# Antibody Fv design against a Paracoccus TUDOR domain-containing protein

The target was the hypervirulence associated protein TUDOR domain-containing protein from Paracoccus denitrificans, possibly a single domain of it. The site consisted mostly of loops, including both ends of the chain, along with a few strand residues.

Target sequence: MARRFKVGDHVRWNSEAGRVSGTIIAVHASDFDYKGHTHRATADDPQYEIKSDKTDHIAAHKGSALDLA

Starting Fv: VH: QVQLVQSGAEVKKPGASVKVSCKASGYPFSSLTIHWVRQAPGQGLEWIGEFRLINGLTNYNEKFKSKATMTVDTSTNTAYMELSSLRSEDTAVYYCASEPDDKDADNDVYWGQGTLVTVSS VL: DIQMTQSPSSLSASVGDRVTITCSASSSSIIVYWYQQKPGKAPKLLIYDTSNLLSGVPSRFSGSGSGTDYTFTISSLQPEDIATYYCQQDVNYPLTFGQGTKVEIK

Predicted structure:
């Protein structure tokens, strides 16, 4: 499974609703605000915003939580 | 730990095509991403595209989409790039490069030795 | 497409000098890699994830930056550092390189 992702990559991760998938829409290499909270990110441990395939939900996850789909 | 060995130099006439090979070893082929990069004489590096073996998908630089076709042969652990309708401005060294895509991979990128393609009449 | 603009295009310095190369991206939220290329050779990765030194790369090399502005530094230039250096981003398609910086010894 890939450890680096790009905008446009299709990915899967585990959610409370089970194994879900979506498309990366942003890469954060520094701290950013998401849904009213500051999320930590660095270039060597970035976070990704993902648009879910099945809903309008946008998730934020580190690469360690994601698999290329 | 990935080793990439490319096919030898080619001299072609305008309008011809060429197929460059890139044989990979030292790592499971199905876990690699294979990139193609060109460098015209005295010029910088230009990304042509990638083949991601993990999911079988390709991504092309739009500039090269009508020029280059990337394929793989998993039975021989070899990636190919075919260039069509060659013109003199296609004269360059063509590199394959690769990184392992799996979560246990190192952080290095491995390069082939390059293949000089010369297009002249 | 994200453009990566390196500065300077070339430089000449003495052994022991501090050398600084900058790379400016046309968009923020990127991650930068630095390559060294010696004449007739394939590029070699030195710095990954903006600031991490690849194993086996001498500690005189370093990278830093965020947003749109990134810096590659050789703290004490050595004769074997004569090369062309490239920055690259790989978070957006197409992957793009800077135009390169040629480093020479006076």
């Amino acid at each position: 499974m890939a450890r680096r992702f790009k905008v446009g990559d299709h990915v899967r991760w585990n959610s409370e609703a089970g194994r879900v998938s979506g498309t990366i829409i942003a890469v954060h290499a520094s701290d950013f605000d998401y849904k009213g909270h500051t999320h930590r990110a660095t270039a060597d441990d970035p976070q990704y915003e993902i648009k879910s395939d099945k809903t309008d939900h946008i998730a934020a996850h580190k690469g360690s939580a994601l698999d290329l789909a | 730990q990935v080793q990439l060995v490319q096919s030898g130099a080619e001299v072609k006439k305008p309008g011809a095509s060429v197929k460059v090979s890139c044989k990979a070893s030292g790592y499971p082929f199905s876990s690699l991403t294979i990139h193609w990069v060109r460098q015209a004489p005295g010029q910088g590096l230009e990304w042509i595209g990638e083949f991601r073996l993990i999911n079988g998908l390709t991504n092309y630089n739009e500039k090269f989409k009508s020029k280059a076709t990337m394929t793989v042969d998993t039975s021989t652990n070899t990636a190919y790039m075919e260039l069509s309708s060659l013109r003199s401005e296609d004269t360059a060294v063509y590199y394959c490069a690769s990184e392992p895509d799996d979560k246990d991979a190192d952080n290095d990128v491995y390069w082939g030795q390059g293949t000089l393609v010369t297009v002249s009449s | 497409d994200i453009q990566m603009t390196q500065s300077p295009s070339s430089l000449s310095a003495s052994v022991g000098d501090r050398v600084t190369i900058t790379c400016s991206a046309s968009s923020s939220s990127i991650i930068v890699y630095w390559y060294q290329q010696k004449p007739g050779k394939a590029p070699k990765l030195l710095i990954y994830d903006t600031s991490n030194l690849l194993s086996g790369v001498p500690s005189r090399f370093s990278g830093s930056g965020s947003g749109t502005d990134y810096t590659f530094t050789i703290s004490s230039l050595q004769p074997e550092d004569i090369a062309t250096y490239y920055c690259q981003q790989d978070v957006n398609y197409p992957l793009t390189f800077g135009q390169g910086t040629k480093v020479e010894i006076k």

All structures were modelled, and every effect on binding described here came from a computed interface score rather than an experiment. Residues are numbered sequentially along each chain, not by an antibody scheme. Each mutant added one substitution to the working design, the best sequence up to that point, and was compared with it.

## 1. Heavy-chain Asn55→Asp

Asn55→Asp, in CDR-H2, scored about level with the starting design, which remained the working design. Asparagine had only grazed target Leu68 and Ala69, and aspartate grazed Leu68 alone. So peripheral a position probably gave the new charge little to act on.

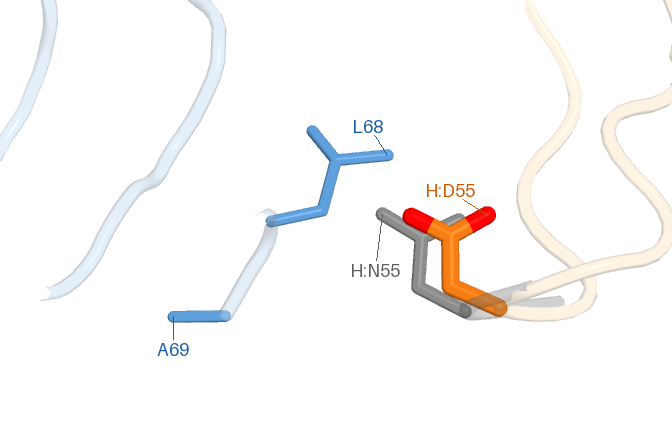
Heavy-chain Asn55→Asp with target Leu68 and Ala69, showing the old side chain in gray, the new one in orange and target residues in blue. The close-ups each come from a single predicted structure, whose polar contacts are dashed; a bond that most other predictions lack is treated as absent in the text.

## 2. Light-chain Asp49→Lys

Asp49→Lys, in CDR-L2, was predicted to improve binding and was carried forward. Aspartate had formed a salt bridge with target Arg4 while resting against Ala43 and the like-charged Asp44. Lysine packed against Asp44 and hydrogen-bonded to its backbone, and Arg4 found new partners in heavy-chain Glu99 and light-chain Tyr33. Removing one acid from beside another may have helped.

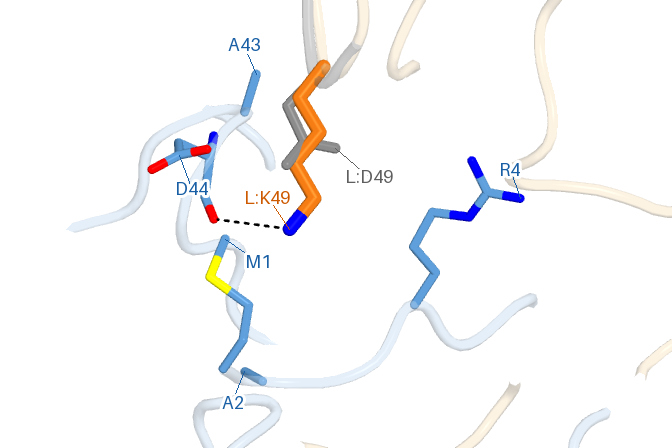
Light-chain Asp49→Lys with target Arg4, Ala43 and Asp44.

## 3. Light-chain Ser29→Asp

With Ser29→Asp in CDR-L1, the mutant scored above the working design and replaced it. Serine had scarcely reached target Val27 and His28. Aspartate lay against His28 and Ala29 and hydrogen-bonded to the backbone of Ala29 and Ser30, as well as to the Ser30 side chain. A short carboxylate is a good acceptor for loop amides and hydroxyls, which likely outweighed a lost hydrogen bond between light-chain Tyr33 and target Arg4.

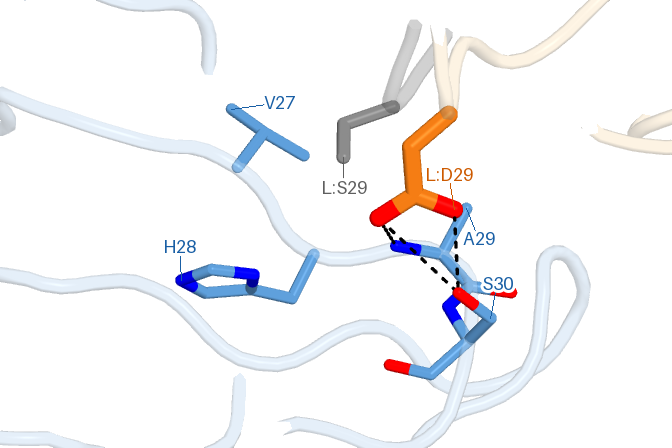
Light-chain Ser29→Asp with target Val27, His28, Ala29 and Ser30.

## 4. Light-chain Lys49→Trp

Lys49→Trp was superior by the score and was kept. Lysine had by then been hydrogen-bonding to the backbone of target Met1 and Asp44. Tryptophan gave up those bonds but packed against Met1, Arg4, Ala43 and Asp44, while light-chain Tyr33 stopped packing against Arg4. This patch seemed to reward a broad, flat ring more than either charge.

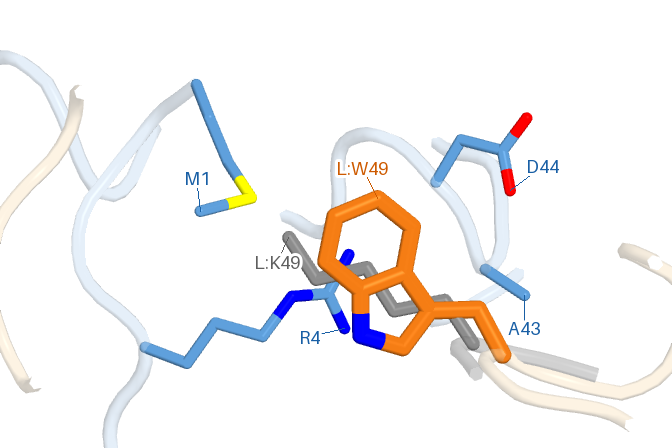
Light-chain Lys49→Trp with target Met1, Arg4, Ala43 and Asp44.

## 5. Light-chain Val91→Trp

Val91→Trp, in CDR-L3, was predicted to impair binding severely and was dropped. Valine had rested on target Val27 while its backbone hydrogen-bonded to that of Val7. The tryptophan mutant could not be placed on the target with confidence, so its contacts were unknown. The ring may have been too bulky for a spot where the two backbones met.

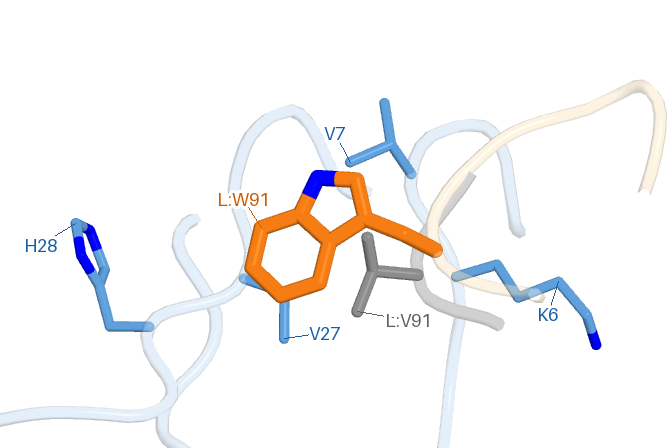
Light-chain Val91→Trp with target Lys6, Val7, Val27 and His28.

## 6. Light-chain Tyr93→Val

Tyr93→Val, also in CDR-L3, scored far below the working design. Tyrosine had packed against target Lys6 and Asp9 and hydrogen-bonded to Asp9, whereas valine, short and nonpolar, kept only the Lys6 contact. A new salt bridge from heavy-chain Glu50 to Lys6 and a hydrogen bond from light-chain Asp29 to target His28 evidently did not compensate.

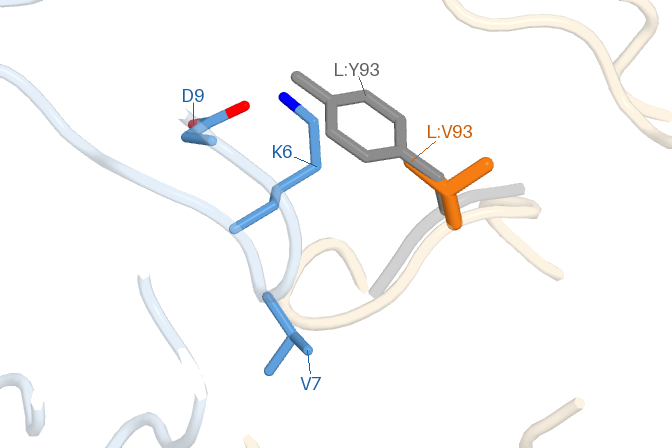
Light-chain Tyr93→Val with target Lys6, Val7 and Asp9.

## 7. Light-chain Tyr93→Leu

The Tyr93→Leu mutant was predicted to bind more weakly and was set aside. Leucine likewise packed against target Lys6 and lost Asp9, and heavy-chain Glu50 again paired with Lys6. Its extra length may have made the loss milder than with valine, but it had no hydroxyl to offer Asp9.

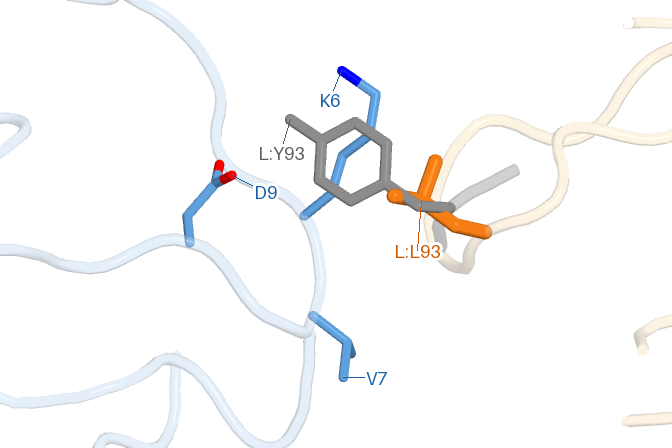
Light-chain Tyr93→Leu with target Lys6, Val7 and Asp9.

## 8. Heavy-chain Arg52→Ala

Arg52→Ala, in CDR-H2, was inferior by the score, so arginine stayed. Although close to the like-charged target Lys6, arginine had formed a salt bridge with Asp9, hydrogen-bonded to the Arg4 backbone and packed against Leu68. Alanine held no lasting contact, and a new salt bridge between heavy-chain Asp101 and target Arg3 apparently could not cover the loss.

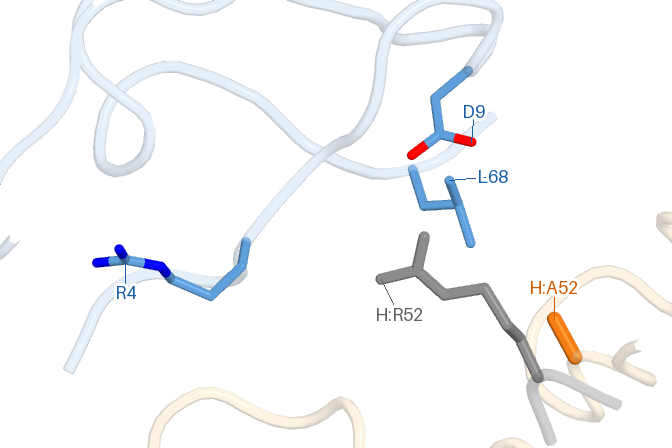
Heavy-chain Arg52→Ala with target Arg4, Asp9 and Leu68.

## 9. Light-chain Tyr93→Asp

Tyr93→Asp scored below the working design and was not adopted. Aspartate and heavy-chain Glu50 both formed salt bridges with target Lys6, but tyrosine's contacts with Asp9 vanished. Packing shifted elsewhere, and heavy-chain Lys103 lost its backbone bond to target Met1. Pairing with Lys6 seemed a poor exchange for engaging Asp9.

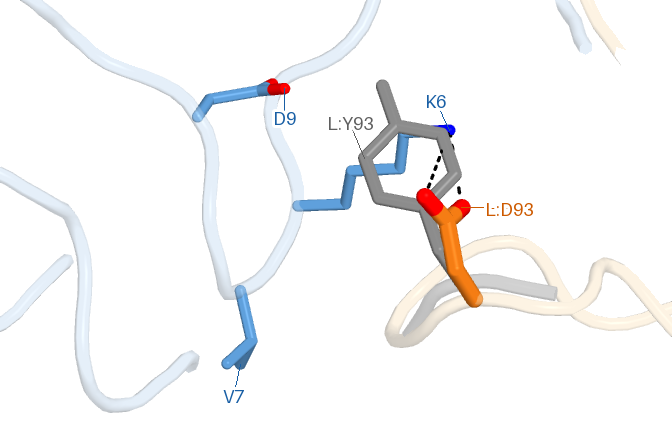
Light-chain Tyr93→Asp with target Lys6, Val7 and Asp9.

## 10. Heavy-chain Lys103→Gly

In CDR-H3, Lys103→Gly was predicted to impair binding, and lysine was retained. Lysine had made a backbone-to-backbone hydrogen bond with target Met1, which glycine only brushed. Such a bond needs no side chain, so glycine's flexibility may have loosened the loop that presented it.

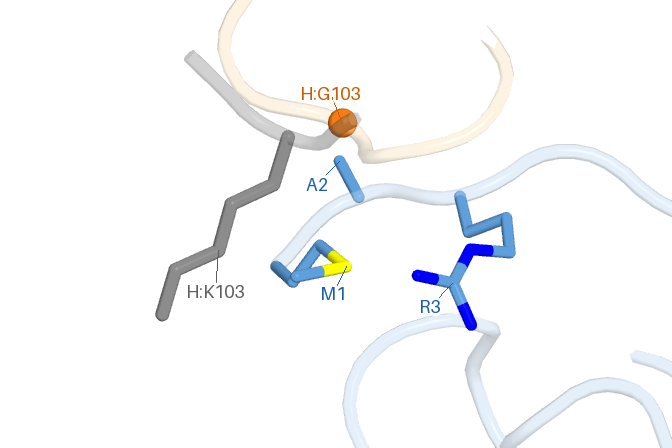
Heavy-chain Lys103→Gly with target Met1, Ala2 and Arg3.

## 11. Light-chain Asp29→Arg

The score rated Asp29→Arg inferior to the working design. Arginine still lay against target His28 but, being a donor rather than an acceptor, reproduced none of aspartate's hydrogen bonds to Ala29 and Ser30. The bonds from light-chain Tyr93 to target Asp9 and from heavy-chain Lys103 to target Met1 also disappeared.

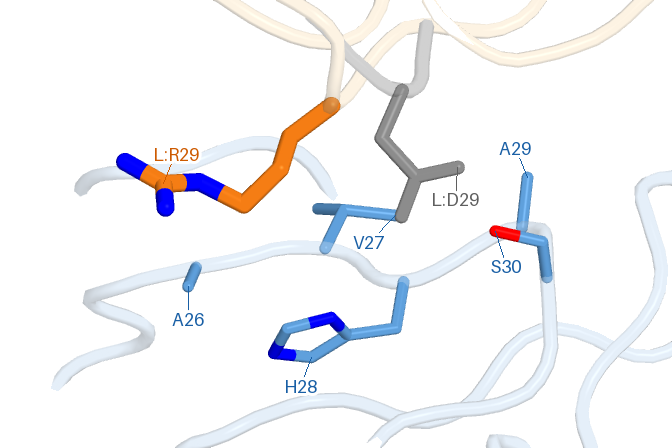
Light-chain Asp29→Arg with target His28, Ala29 and Ser30.

## 12. Light-chain Tyr93→Glu

Much weaker binding was predicted for Tyr93→Glu, and tyrosine stayed. Glutamate formed a salt bridge with target Lys6, but put a negative charge near Asp9, where tyrosine had made a hydrogen bond. Heavy-chain Glu50 also paired with Lys6 and approached Asp9, and heavy-chain Lys103 lost its bond to target Met1. The crowded acids plausibly explained why glutamate fared worse than aspartate.

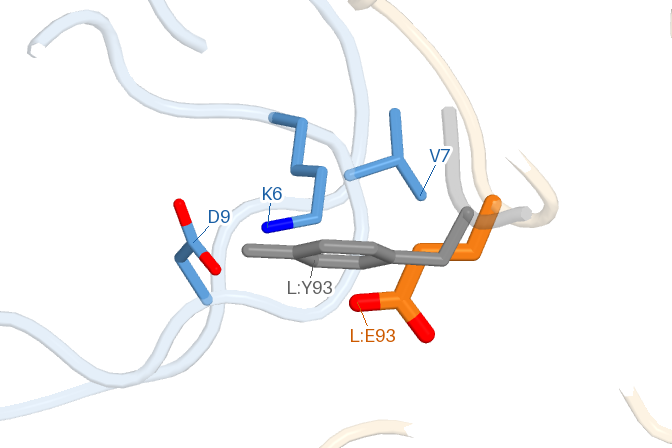
Light-chain Tyr93→Glu with target Lys6, Val7 and Asp9.

## 13. Heavy-chain Arg52→Thr

Arg52→Thr scored below the working design and was discarded. Threonine merely skimmed target Arg3 and Leu68, and appeared too short to replace arginine's bonds to Asp9 and the Arg4 backbone. As with alanine, heavy-chain Asp101 gained a salt bridge to Arg3 without restoring the score.

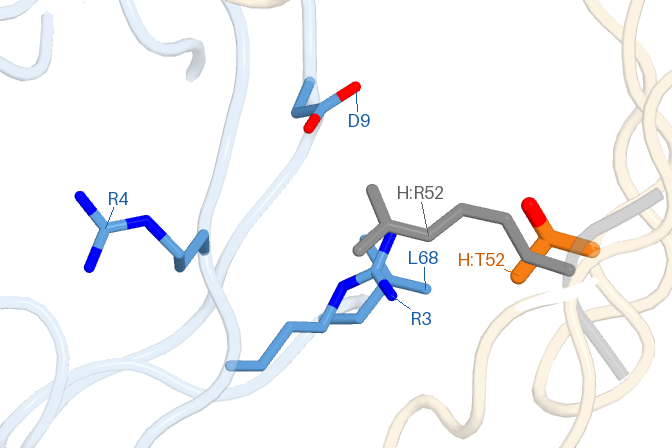
Heavy-chain Arg52→Thr with target Arg3, Arg4, Asp9 and Leu68.

## 14. Heavy-chain Arg52→Lys

Arg52→Lys was far inferior by the score and was also discarded. Lysine still packed against target Leu68 and sat near Lys6, but lost the Asp9 salt bridge and the Arg4 backbone bond. It seemed to keep arginine's repulsion without the benefits of its guanidinium group, which may be why it fell further than alanine or threonine.

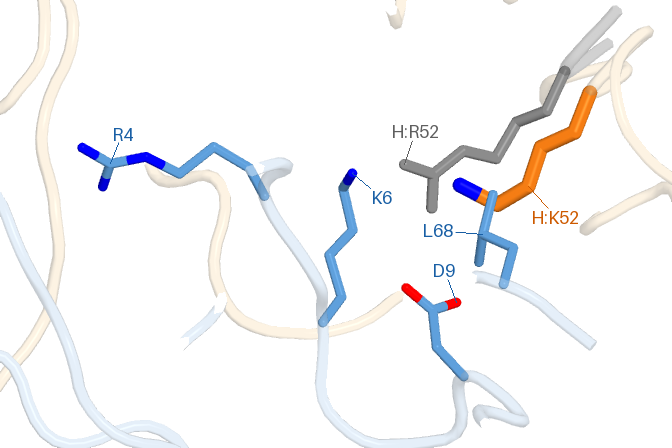
Heavy-chain Arg52→Lys with target Arg4, Lys6, Asp9 and Leu68.

## 15. Light-chain Asp29→Tyr

The Asp29→Tyr mutant scored far below the working design, so aspartate remained. Tyrosine packed against target His28 alone, losing the hydrogen bonds to Ala29 and Ser30, and light-chain Tyr93 lost its bond to target Asp9. Both large replacements thus missed the loop's donors, though the contacts did not explain why tyrosine cost more than arginine.

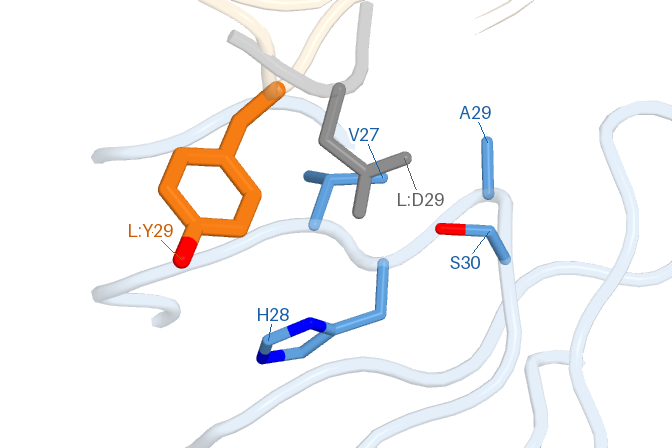
Light-chain Asp29→Tyr with target Val27, His28, Ala29 and Ser30.

## 16. Heavy-chain Pro100→His

With Pro100→His in CDR-H3, the mutant was predicted to bind more tightly and became the working design. Neither residue made sustained contact with the target. However, heavy-chain Asp102 now packed against target Met1 and hydrogen-bonded to the Ala2 backbone, while heavy-chain Lys103 moved its backbone bond from Met1 to Ala2. Removing proline's constraint may have let the loop settle along the target's N-terminus.

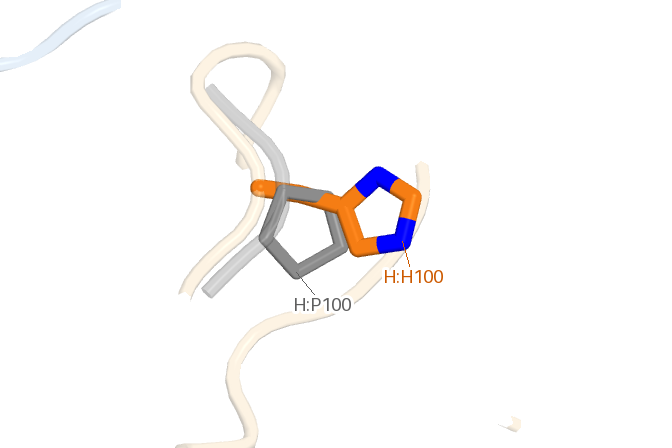
Heavy-chain Pro100→His, with no target residue near enough to be drawn.

## 17. Heavy-chain Asp101→Asn

Asp101→Asn, in CDR-H3, was predicted to impair binding and was not kept. Aspartate had lightly touched target Ala2 and Arg3, and asparagine just reached Arg4. Heavy-chain Asp102 and Lys103 both lost their bonds to the Ala2 backbone, and Lys103 stopped packing against Arg4. The acid may have helped position the loop beside these basic residues.

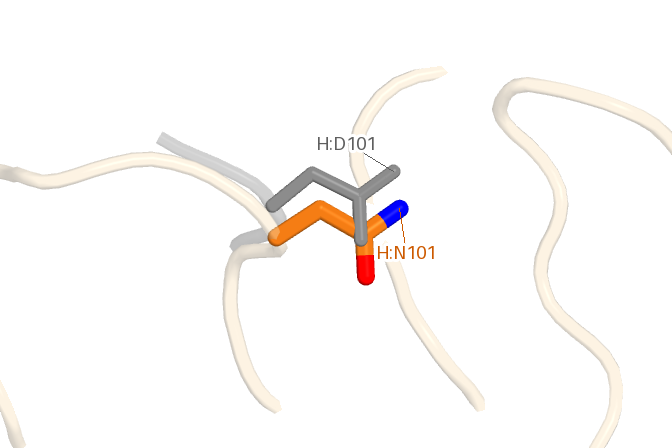
Heavy-chain Asp101→Asn, with no target residue near enough to be drawn.

## The final design and what the target wants

The best design came from mutant 16 and differed from the start by light-chain Ser29→Asp, light-chain Asp49→Trp and heavy-chain Pro100→His. It scored far above the starting Fv, with a confidently predicted interface.

Final Fv: VH: QVQLVQSGAEVKKPGASVKVSCKASGYPFSSLTIHWVRQAPGQGLEWIGEFRLINGLTNYNEKFKSKATMTVDTSTNTAYMELSSLRSEDTAVYYCASEHDDKDADNDVYWGQGTLVTVSS VL: DIQMTQSPSSLSASVGDRVTITCSASSSDIIVYWYQQKPGKAPKLLIYWTSNLLSGVPSRFSGSGSGTDYTFTISSLQPEDIATYYCQQDVNYPLTFGQGTKVEIK

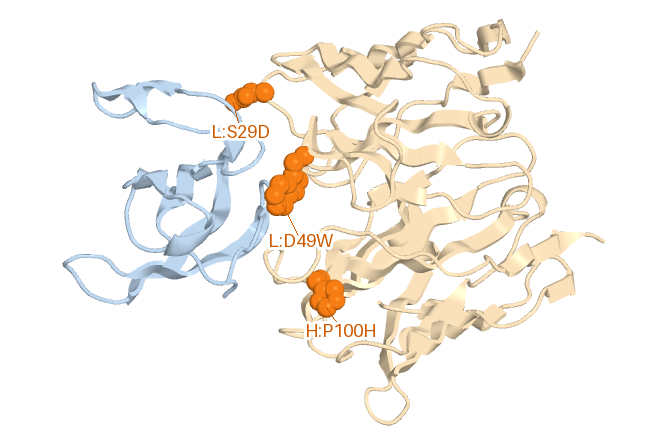
The final complex, with the target in pale blue, the binder in pale orange and the side chains that differ from the start as orange spheres.

Around target Lys6 and Asp9, the predictions favored heavy-chain Arg52 and light-chain Tyr93, both long enough to bond to Asp9. Every replacement lost that bond and scored lower, even when salt bridges to Lys6 appeared. Nearby, they favored the compact light-chain Val91, whose backbone paired with target Val7.

Light-chain position 29 did best with a short acid accepting hydrogen bonds from target Ala29 and Ser30, and position 49 with a broad aromatic ring against target Arg4 and Asp44. In heavy-chain CDR-H3, the predictions favored histidine over proline at 100 and retention of Asp101 and Lys103, in a loop that bonded to the target's N-terminal backbone.

The predictions argued against bulk at light-chain 29 and 91, acids or aliphatic residues at light-chain 93, and glycine at heavy-chain 103. They also argued against treating lysine as a stand-in for heavy-chain Arg52.